# Substitutions in a minibinder against a formylmethanofuran dehydrogenase subunit E domain

A phenylalanine on one of the target's helices marked the site, with aliphatic side chains nearby and polar and charged ones around them. The target was a formylmethanofuran dehydrogenase subunit E domain-containing protein from a Candidatus Bathyarchaeota archaeon, and the binder had 88 residues. All structures and binding effects here were computed, not measured.

Target sequence: MTDQTNEIMNILDEAVKFHGHLGPFLVLGLKAGLFANKILGKDCFKTKAIVETKPKPPFSCFVDGIQIATGCTMGKCNIKMKKGYPISLTIIKGKRILKMKLKEEVLNFLAEMPSNKVTEQKAFEIMNKSVDQLFDIALKEE

Starting binder: SVYPIPPLLNEESLEKIRRVIERHVPDPRIAAAMFDQFMLFLPRSGGTVDIDVLLLPIFHEGRKNGVPLARAKRIVAQAKEIAERRLQ

Folding the sequences together gives this model.
């Protein structure tokens, strides 16, 4: 088993334990946060996260995924949630700013989902997509 | 539309994966749930398949039902070996 497979199982287990269930917005947050770690290097003491989302479930579940993946947490005061549509993540580390904005077609797909009974099915569907399929991604250095 | 099982997995491979789950999970109801979730989320059409994600429904369902973390990982590792042999 590759190191990546083992890491994915570990973080999924942690995320579900923390969040209480597996849903698509949790997975979106995990994927966005893990990608940010890959691009900027994970450092929860030198990193700030700004998350745009509706301030209610299921949309706000995105925040939990970001916290688990990046270590930016409300307790460390290095993550902020603000009202926003569409869903987006801004990660700031030093002079580098990574922005990940959920593609409109993904948001529309999730908004058209049937009842919560298929929540895990949609989560695995999102899990099978690359971050490029899910987000518009921009990296800037100031 | 009707889509074939991906080339990675055929009926023989699926049966071997089912047996791996059954070998590690004594409760047949839990083993069945793990395999059923895996089958439910199998892609129905071709294209790129990430094997590491493909097997996560087995892992997740096992963890939900109290299968210890190390054992769930071992099941996935053995299932992955079965799937990868199809590619070689």
């Amino acid at each position: 088993m590759t190191d990546q497979t083992n890491e994915i199982m570990n973080i999924l287990d942690e995320a579900v334990k923390f969040h209480g269930h597996l849903g698509p917005f949790l997975v979106l947050g995990l994927k966005a946060g893990l990608f940010a770690n890959k691009i900027l290097g994970k450092d929860c003491f030198k990193t700030k996260a700004i998350v745009e989302t509706k301030p209610k479930p299921p949309f706000s579940c995105f925040v939990d995924g970001i916290q688990i993946a990046t270590g930016c947490t409300m307790g460390k005061c290095n993550i902020k949630m603000k009202k926003g549509y569409p869903i987006s993540l801004t990660i700031i580390k030093g002079k580098r700013i990574l922005k990940m904005k959920l593609k409109e077609e993904v948001l529309n797909f999730l908004a058209e989902m049937p009842s919560n009974k298929v929540t895990e099915q949609k989560a695995f569907e999102i899990m099978n997509k690359s971050v490029d399929q899910l987000f518009d991604i921009a990296l800037k250095e100031e | 539309s009707v889509y074939p099982i991906p080339p990675l997995l055929n009926e023989e491979s699926l049966e071997k994966i089912r047996r791996v789950i059954e070998r590690h999970v004594p409760d047949p109801r839990i083993a069945a749930a793990m395999f059923d979730q895996f089958m439910l989320f199998l892609p129905r059409s071709g294209g790129t398949v990430d094997i590491d994600v493909l097997l996560l429904p087995i892992f997740h369902e096992g963890r939900k039902n109290g299968v210890p973390l190390a054992r769930a990982k071992r099941i996935v590792a053995q299932a992955k070996e079965i799937a990868e042999r199809r590619l070689q």

The binder's helix 3 lay against that phenylalanine, target F124, with helices 2 and 4 also touching the target. Each mutant was made from the best design so far, and its substitutions were carried forward only where stated.

## D52->E + F59->W

Next to the starting design, the D52->E + F59->W mutant was predicted to bind worse. At loop position 52, glutamate kept hydrogen bonding to target T5 but no longer packed against it. In helix 3, tryptophan retained the contacts with target M9 and D13, adding L12 and a hydrogen bond to D13. Binder H60, however, lost target V16. The larger side chains may have disturbed the fit, though neither was tested alone.

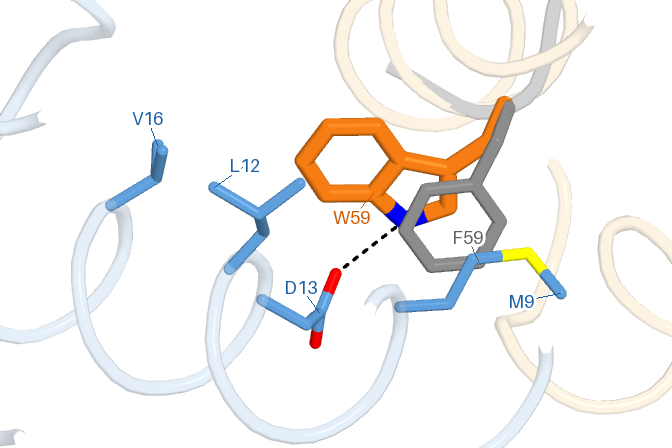
F59->W near target M9, L12, D13 and V16, with the old side chain gray, the new one orange and target residues blue. Dashes in these pictures mark polar contacts in a single prediction; the text goes by what most predictions agree on, which may be fewer bonds.

## S45->V

With S45->V, predicted binding improved. The serine in helix 2 had no steady target contact, and valine only grazed target N128. Binder Q37 and the backbone of F41 gained hydrogen bonds to target Q121, while F41 stopped packing against E120 and Q121. The benefit probably came from a resettling of helix 2. This mutant became the best design so far.

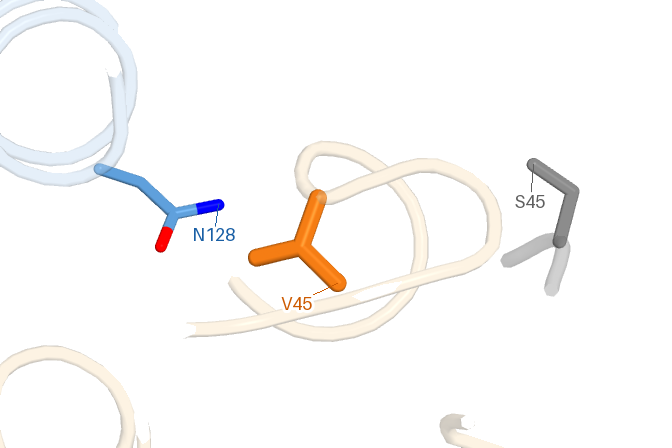
S45->V beside target N128, with the old binder laid onto the new pose.

## V76->L

With V76->L in place, the binder was expected to bind the target less well. Both side chains packed against target M9 from helix 4, so the contacts did not explain the loss. The longer leucine may have fitted that space less comfortably.

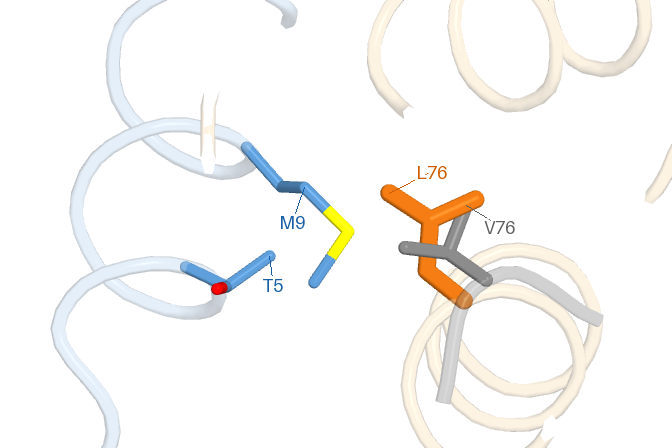
V76->L near target T5 and M9.

## D50->N

The computed outcome of D50->N was no real change in binding. This strand 2 residue hydrogen bonded to target N128 through its backbone both before and after, which probably explained why removing the side-chain charge mattered little.

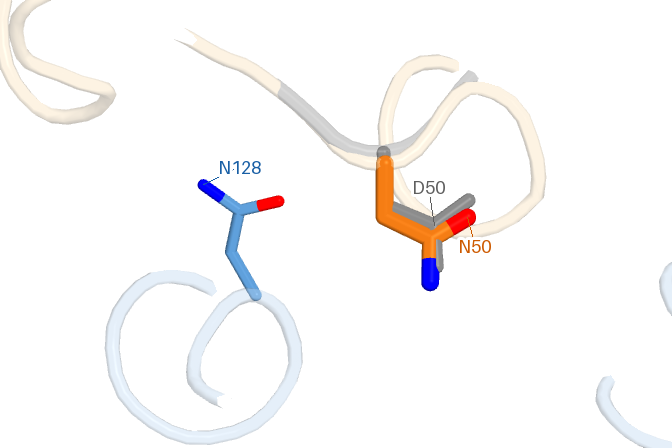
D50->N beside target N128.

## L56->P + K64->A

In the modelled complex, L56->P + K64->A bound far less favorably than the best design so far. L56 in helix 3 had touched target I8, L12, F124 and M127, whereas proline reached only I8 and M127. Alanine gave up the salt bridge from K64 to target E120, and the Q37 and F41 hydrogen bonds to target Q121 disappeared. Lost packing, lost charge pairing and proline's strain on a helix could all have contributed.

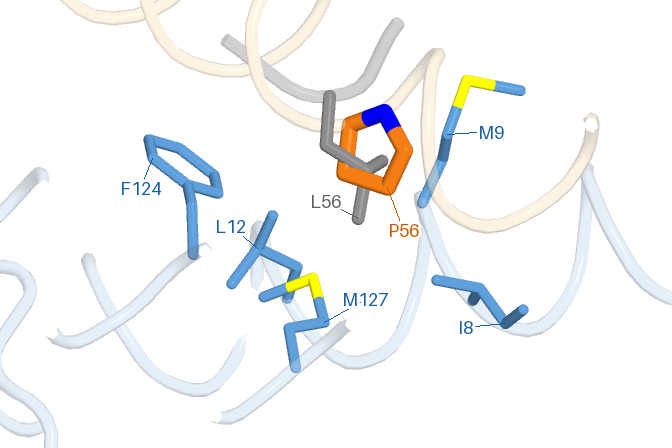
L56->P among target I8, M9, L12, F124 and M127.

## L56->N

Compared with the best design so far, L56->N was predicted to bind far worse. Asparagine still met target F124 and M127 but lost I8 and L12, and binder Q37 lost its backbone hydrogen bond to target Q121. This substitution isolated position 56, and suggested that a shorter, polar side chain was a poor replacement for leucine in such a hydrophobic patch.

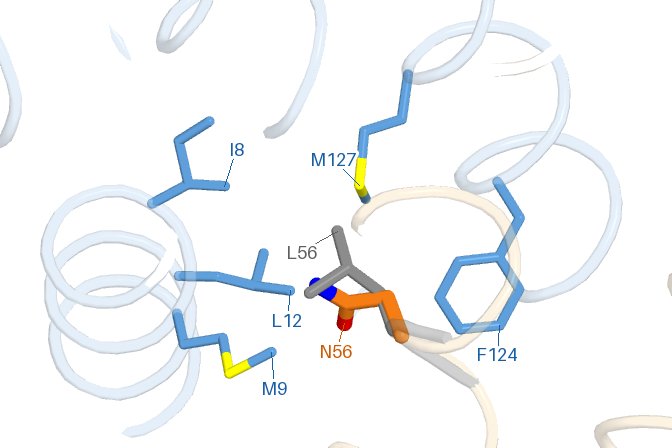
L56->N among target I8, M9, L12, F124 and M127.

## V49->T

Under V49->T, modelled binding suffered. The valine in strand 2 had only brushed target N128, and threonine made no steady contact. The hydrogen bonds from binder Q37 and F41 to target Q121 also vanished. Because the two side chains are similar in shape, the loss hinted that a nonpolar residue here helped hold helix 2 in position.

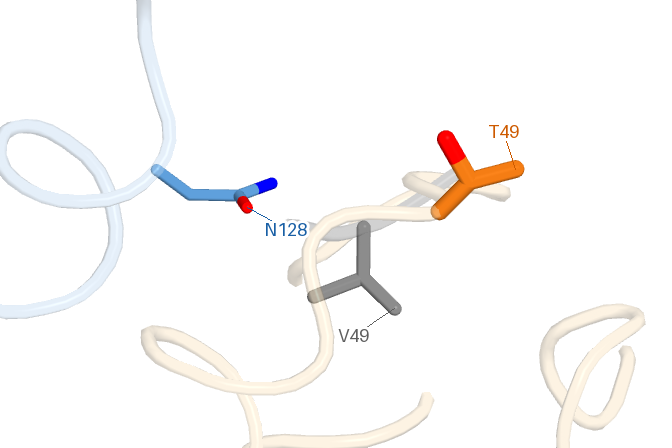
V49->T near target N128.

## A32->E + P43->K

With A32->E + P43->K, the binder was predicted to bind better. Neither helix 2 position touched the target steadily, before or after. Binder F41 and V45 gained packing against target N128, while F41 lost target E125 and L56 lost target L12. Replacing a proline may have relaxed the helix, but the effect could not be assigned to either substitution. Both were carried forward with V45 as the best design so far.

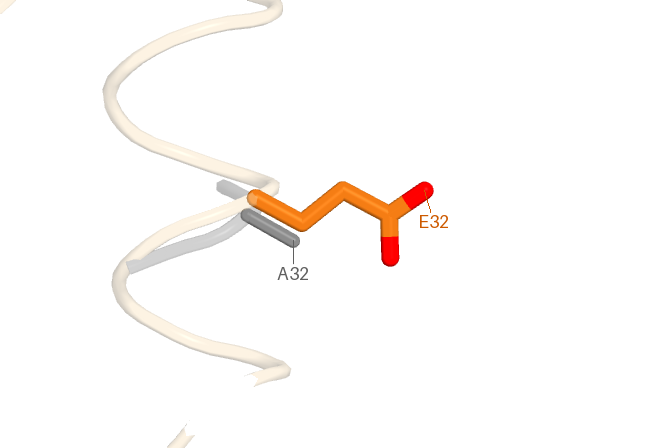
A32->E, with no target residue close enough to be drawn.

## M39->R + K80->Y

The predicted result of M39->R + K80->Y was essentially unchanged binding. Position 39 in helix 2 stayed clear of the target as either residue. In helix 4, K80 had hydrogen bonded to target T5, and tyrosine packed against target M1 instead, possibly an even exchange.

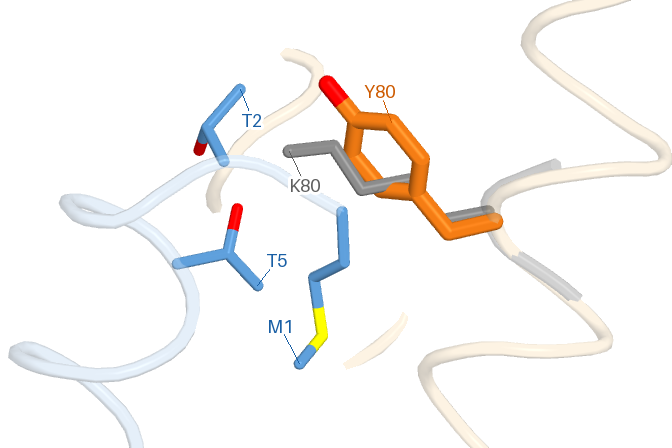
K80->Y near target M1, T2 and T5.

## D50->N + K80->Y

In the computed complex, D50->N + K80->Y bound about as favorably as the best design so far. N50 preserved the backbone hydrogen bond to target N128, and Y80 again traded target T5 for M1. The result agreed with the earlier mutants containing either substitution.

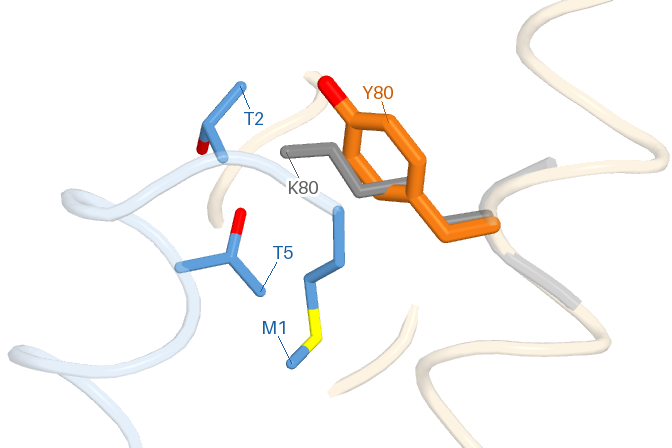
K80->Y beside target M1, T2 and T5.

## P57->N + K80->R

Next to the best design so far, P57->N + K80->R was expected to bind worse. Asparagine in helix 3 still touched target F124, as proline had, but offered the ring a more polar surface. Arginine lost the hydrogen bond to target T5 and only skimmed T2 and T5. Binder Q37 also lost its backbone bond to target Q121. Since the Y80 mutants had tolerated losing the T5 bond, position 57 was a plausible but unproven cause.

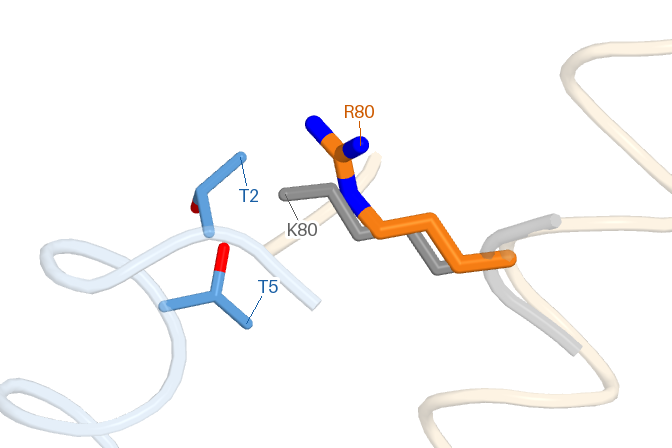
K80->R near target T2 and T5.

## F59->M

As for F59->M, predicted binding was largely unaffected. Phenylalanine had rested on target M9 and D13, while methionine rested on M9 and L12. A flexible hydrophobic side chain apparently covered this patch about as well as the ring did.

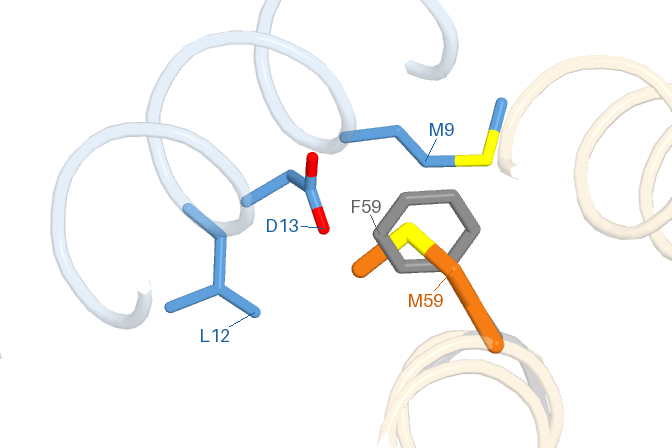
F59->M beside target M9, L12 and D13.

## K80->Y

With K80->Y alone, the binder was expected to bind about the same. The hydrogen bond to target T5 again gave way to packing against M1. Seen in isolation, this exchange suggested that the edge of the site accepted either kind of contact.

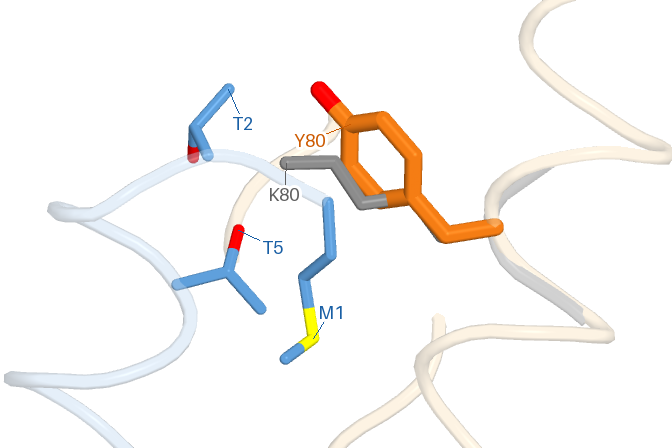
K80->Y with target M1, T2 and T5.

## R74->K

The modelled outcome of R74->K was no appreciable change in binding. Neither residue made steady contact with the target from this spot in helix 4, and the positive charge was conserved.

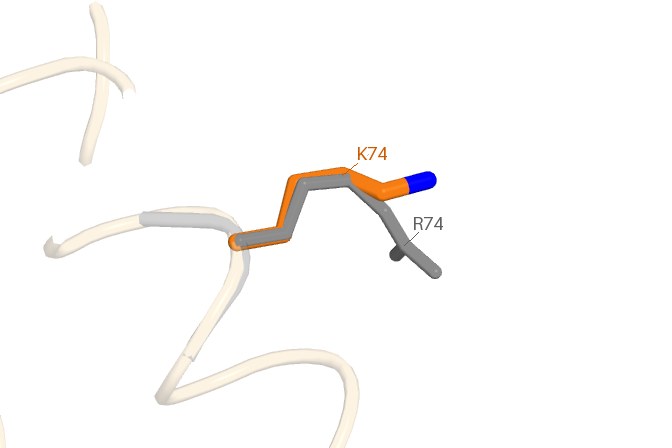
R74->K, with no target residue near enough to be shown.

## L55->F

In the predicted complex, L55->F bound about as favorably as the best design so far. Although it lay in helix 3, position 55 had no steady target contact with either side chain. Its neighbor L56 regained target L12, without evident benefit.

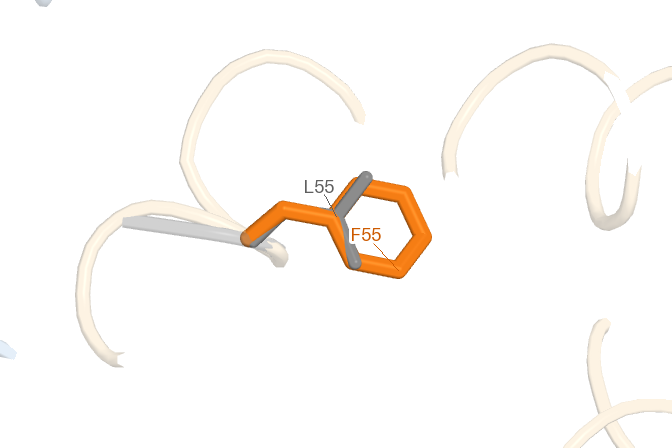
L55->F, with no target residue within drawing range.

## F41->D

Against the best design so far, F41->D was predicted to bind worse. F41 in helix 2 had packed against target F124 and N128 and hydrogen bonded to Q121 through its backbone. Aspartate kept only the F124 contact. Binder Q37 lost its bonds to Q121 too, although R44 gained one. A small, charged side chain was probably a poor partner for the target's aromatic ring.

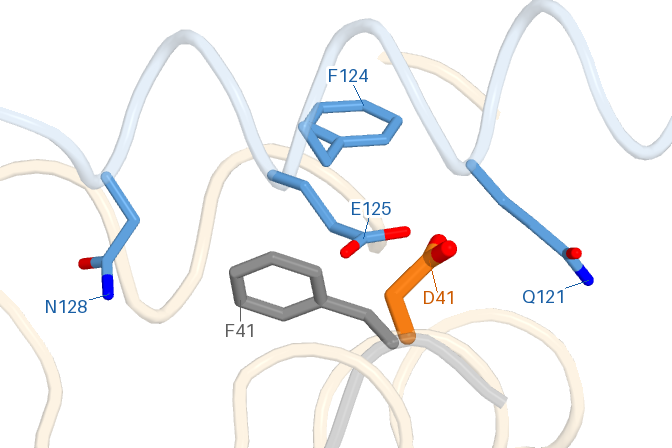
F41->D near target Q121, F124, E125 and N128.

## R63->K

With R63->K, computed binding held steady. Lysine in helix 3 kept the salt bridge to target D13 and, like arginine, sat near the positive charge of target K17. The charge seemed to matter more than the group carrying it.

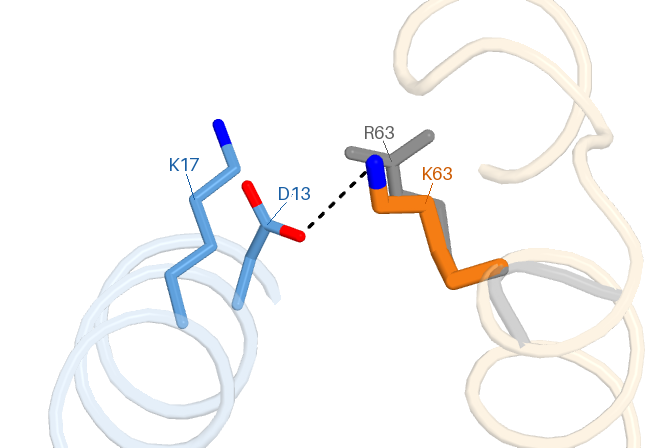
R63->K beside target D13 and K17.

## P57->M + L69->K

With P57->M + L69->K in place, the binder was predicted to bind far worse. Methionine kept the contact with target F124. L69 in helix 4 had only grazed target D13, whereas lysine formed a salt bridge with it and a hydrogen bond to N10. Meanwhile, binder Q37 lost its backbone bond to target Q121, F41 lost N128 and R44 lost E125. The new polar contacts may have come at the expense of helix 2's placement, but neither substitution was isolated.

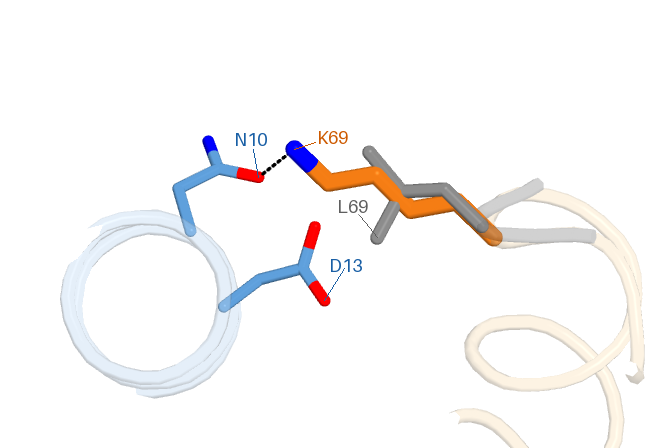
L69->K beside target N10 and D13.

## The resulting design

The best design overall carried A32->E + P43->K + S45->V, all in helix 2. It was predicted to bind far better than the starting design, with a confidently modelled interface.

Final binder: SVYPIPPLLNEESLEKIRRVIERHVPDPRIAEAMFDQFMLFLKRVGGTVDIDVLLLPIFHEGRKNGVPLARAKRIVAQAKEIAERRLQ

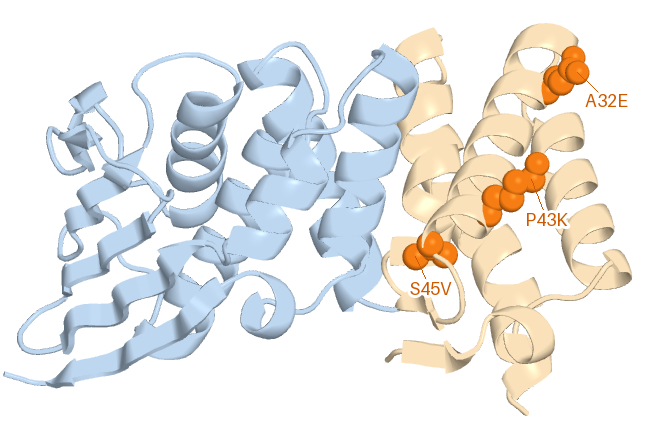
The whole final complex, with the target pale blue, the binder pale orange and the side chains that differ from the start as orange spheres.

## What the predictions favored for this target

The predictions favored a hydrophobic center, with binder L56 against target I8 and F124, and F41 and P57 also on F124. Phenylalanine or methionine at 59 and valine at 76 covered target M9. Around this center, a positive residue at 63 paired with target D13, while K64 and H60 met E120, though those last two were never tested alone.

Helix 2 was favored with valine at 45, the E32 and K43 pair, and hydrogen bonds from Q37 and F41 to target Q121. Every mutant that lost the Q37 backbone bond had weaker predicted binding. Positions 50, 55, 74 and 80 tolerated D50->N, L55->F, R74->K and K80->Y.

The predictions argued against polar replacements at 41, 49 and 56 and against leucine at 76. They also gave reason for caution about replacing P57 or enlarging 52 and 59, changes that lost ground only as tested in pairs. Added contacts were not enough when the surrounding fit deteriorated.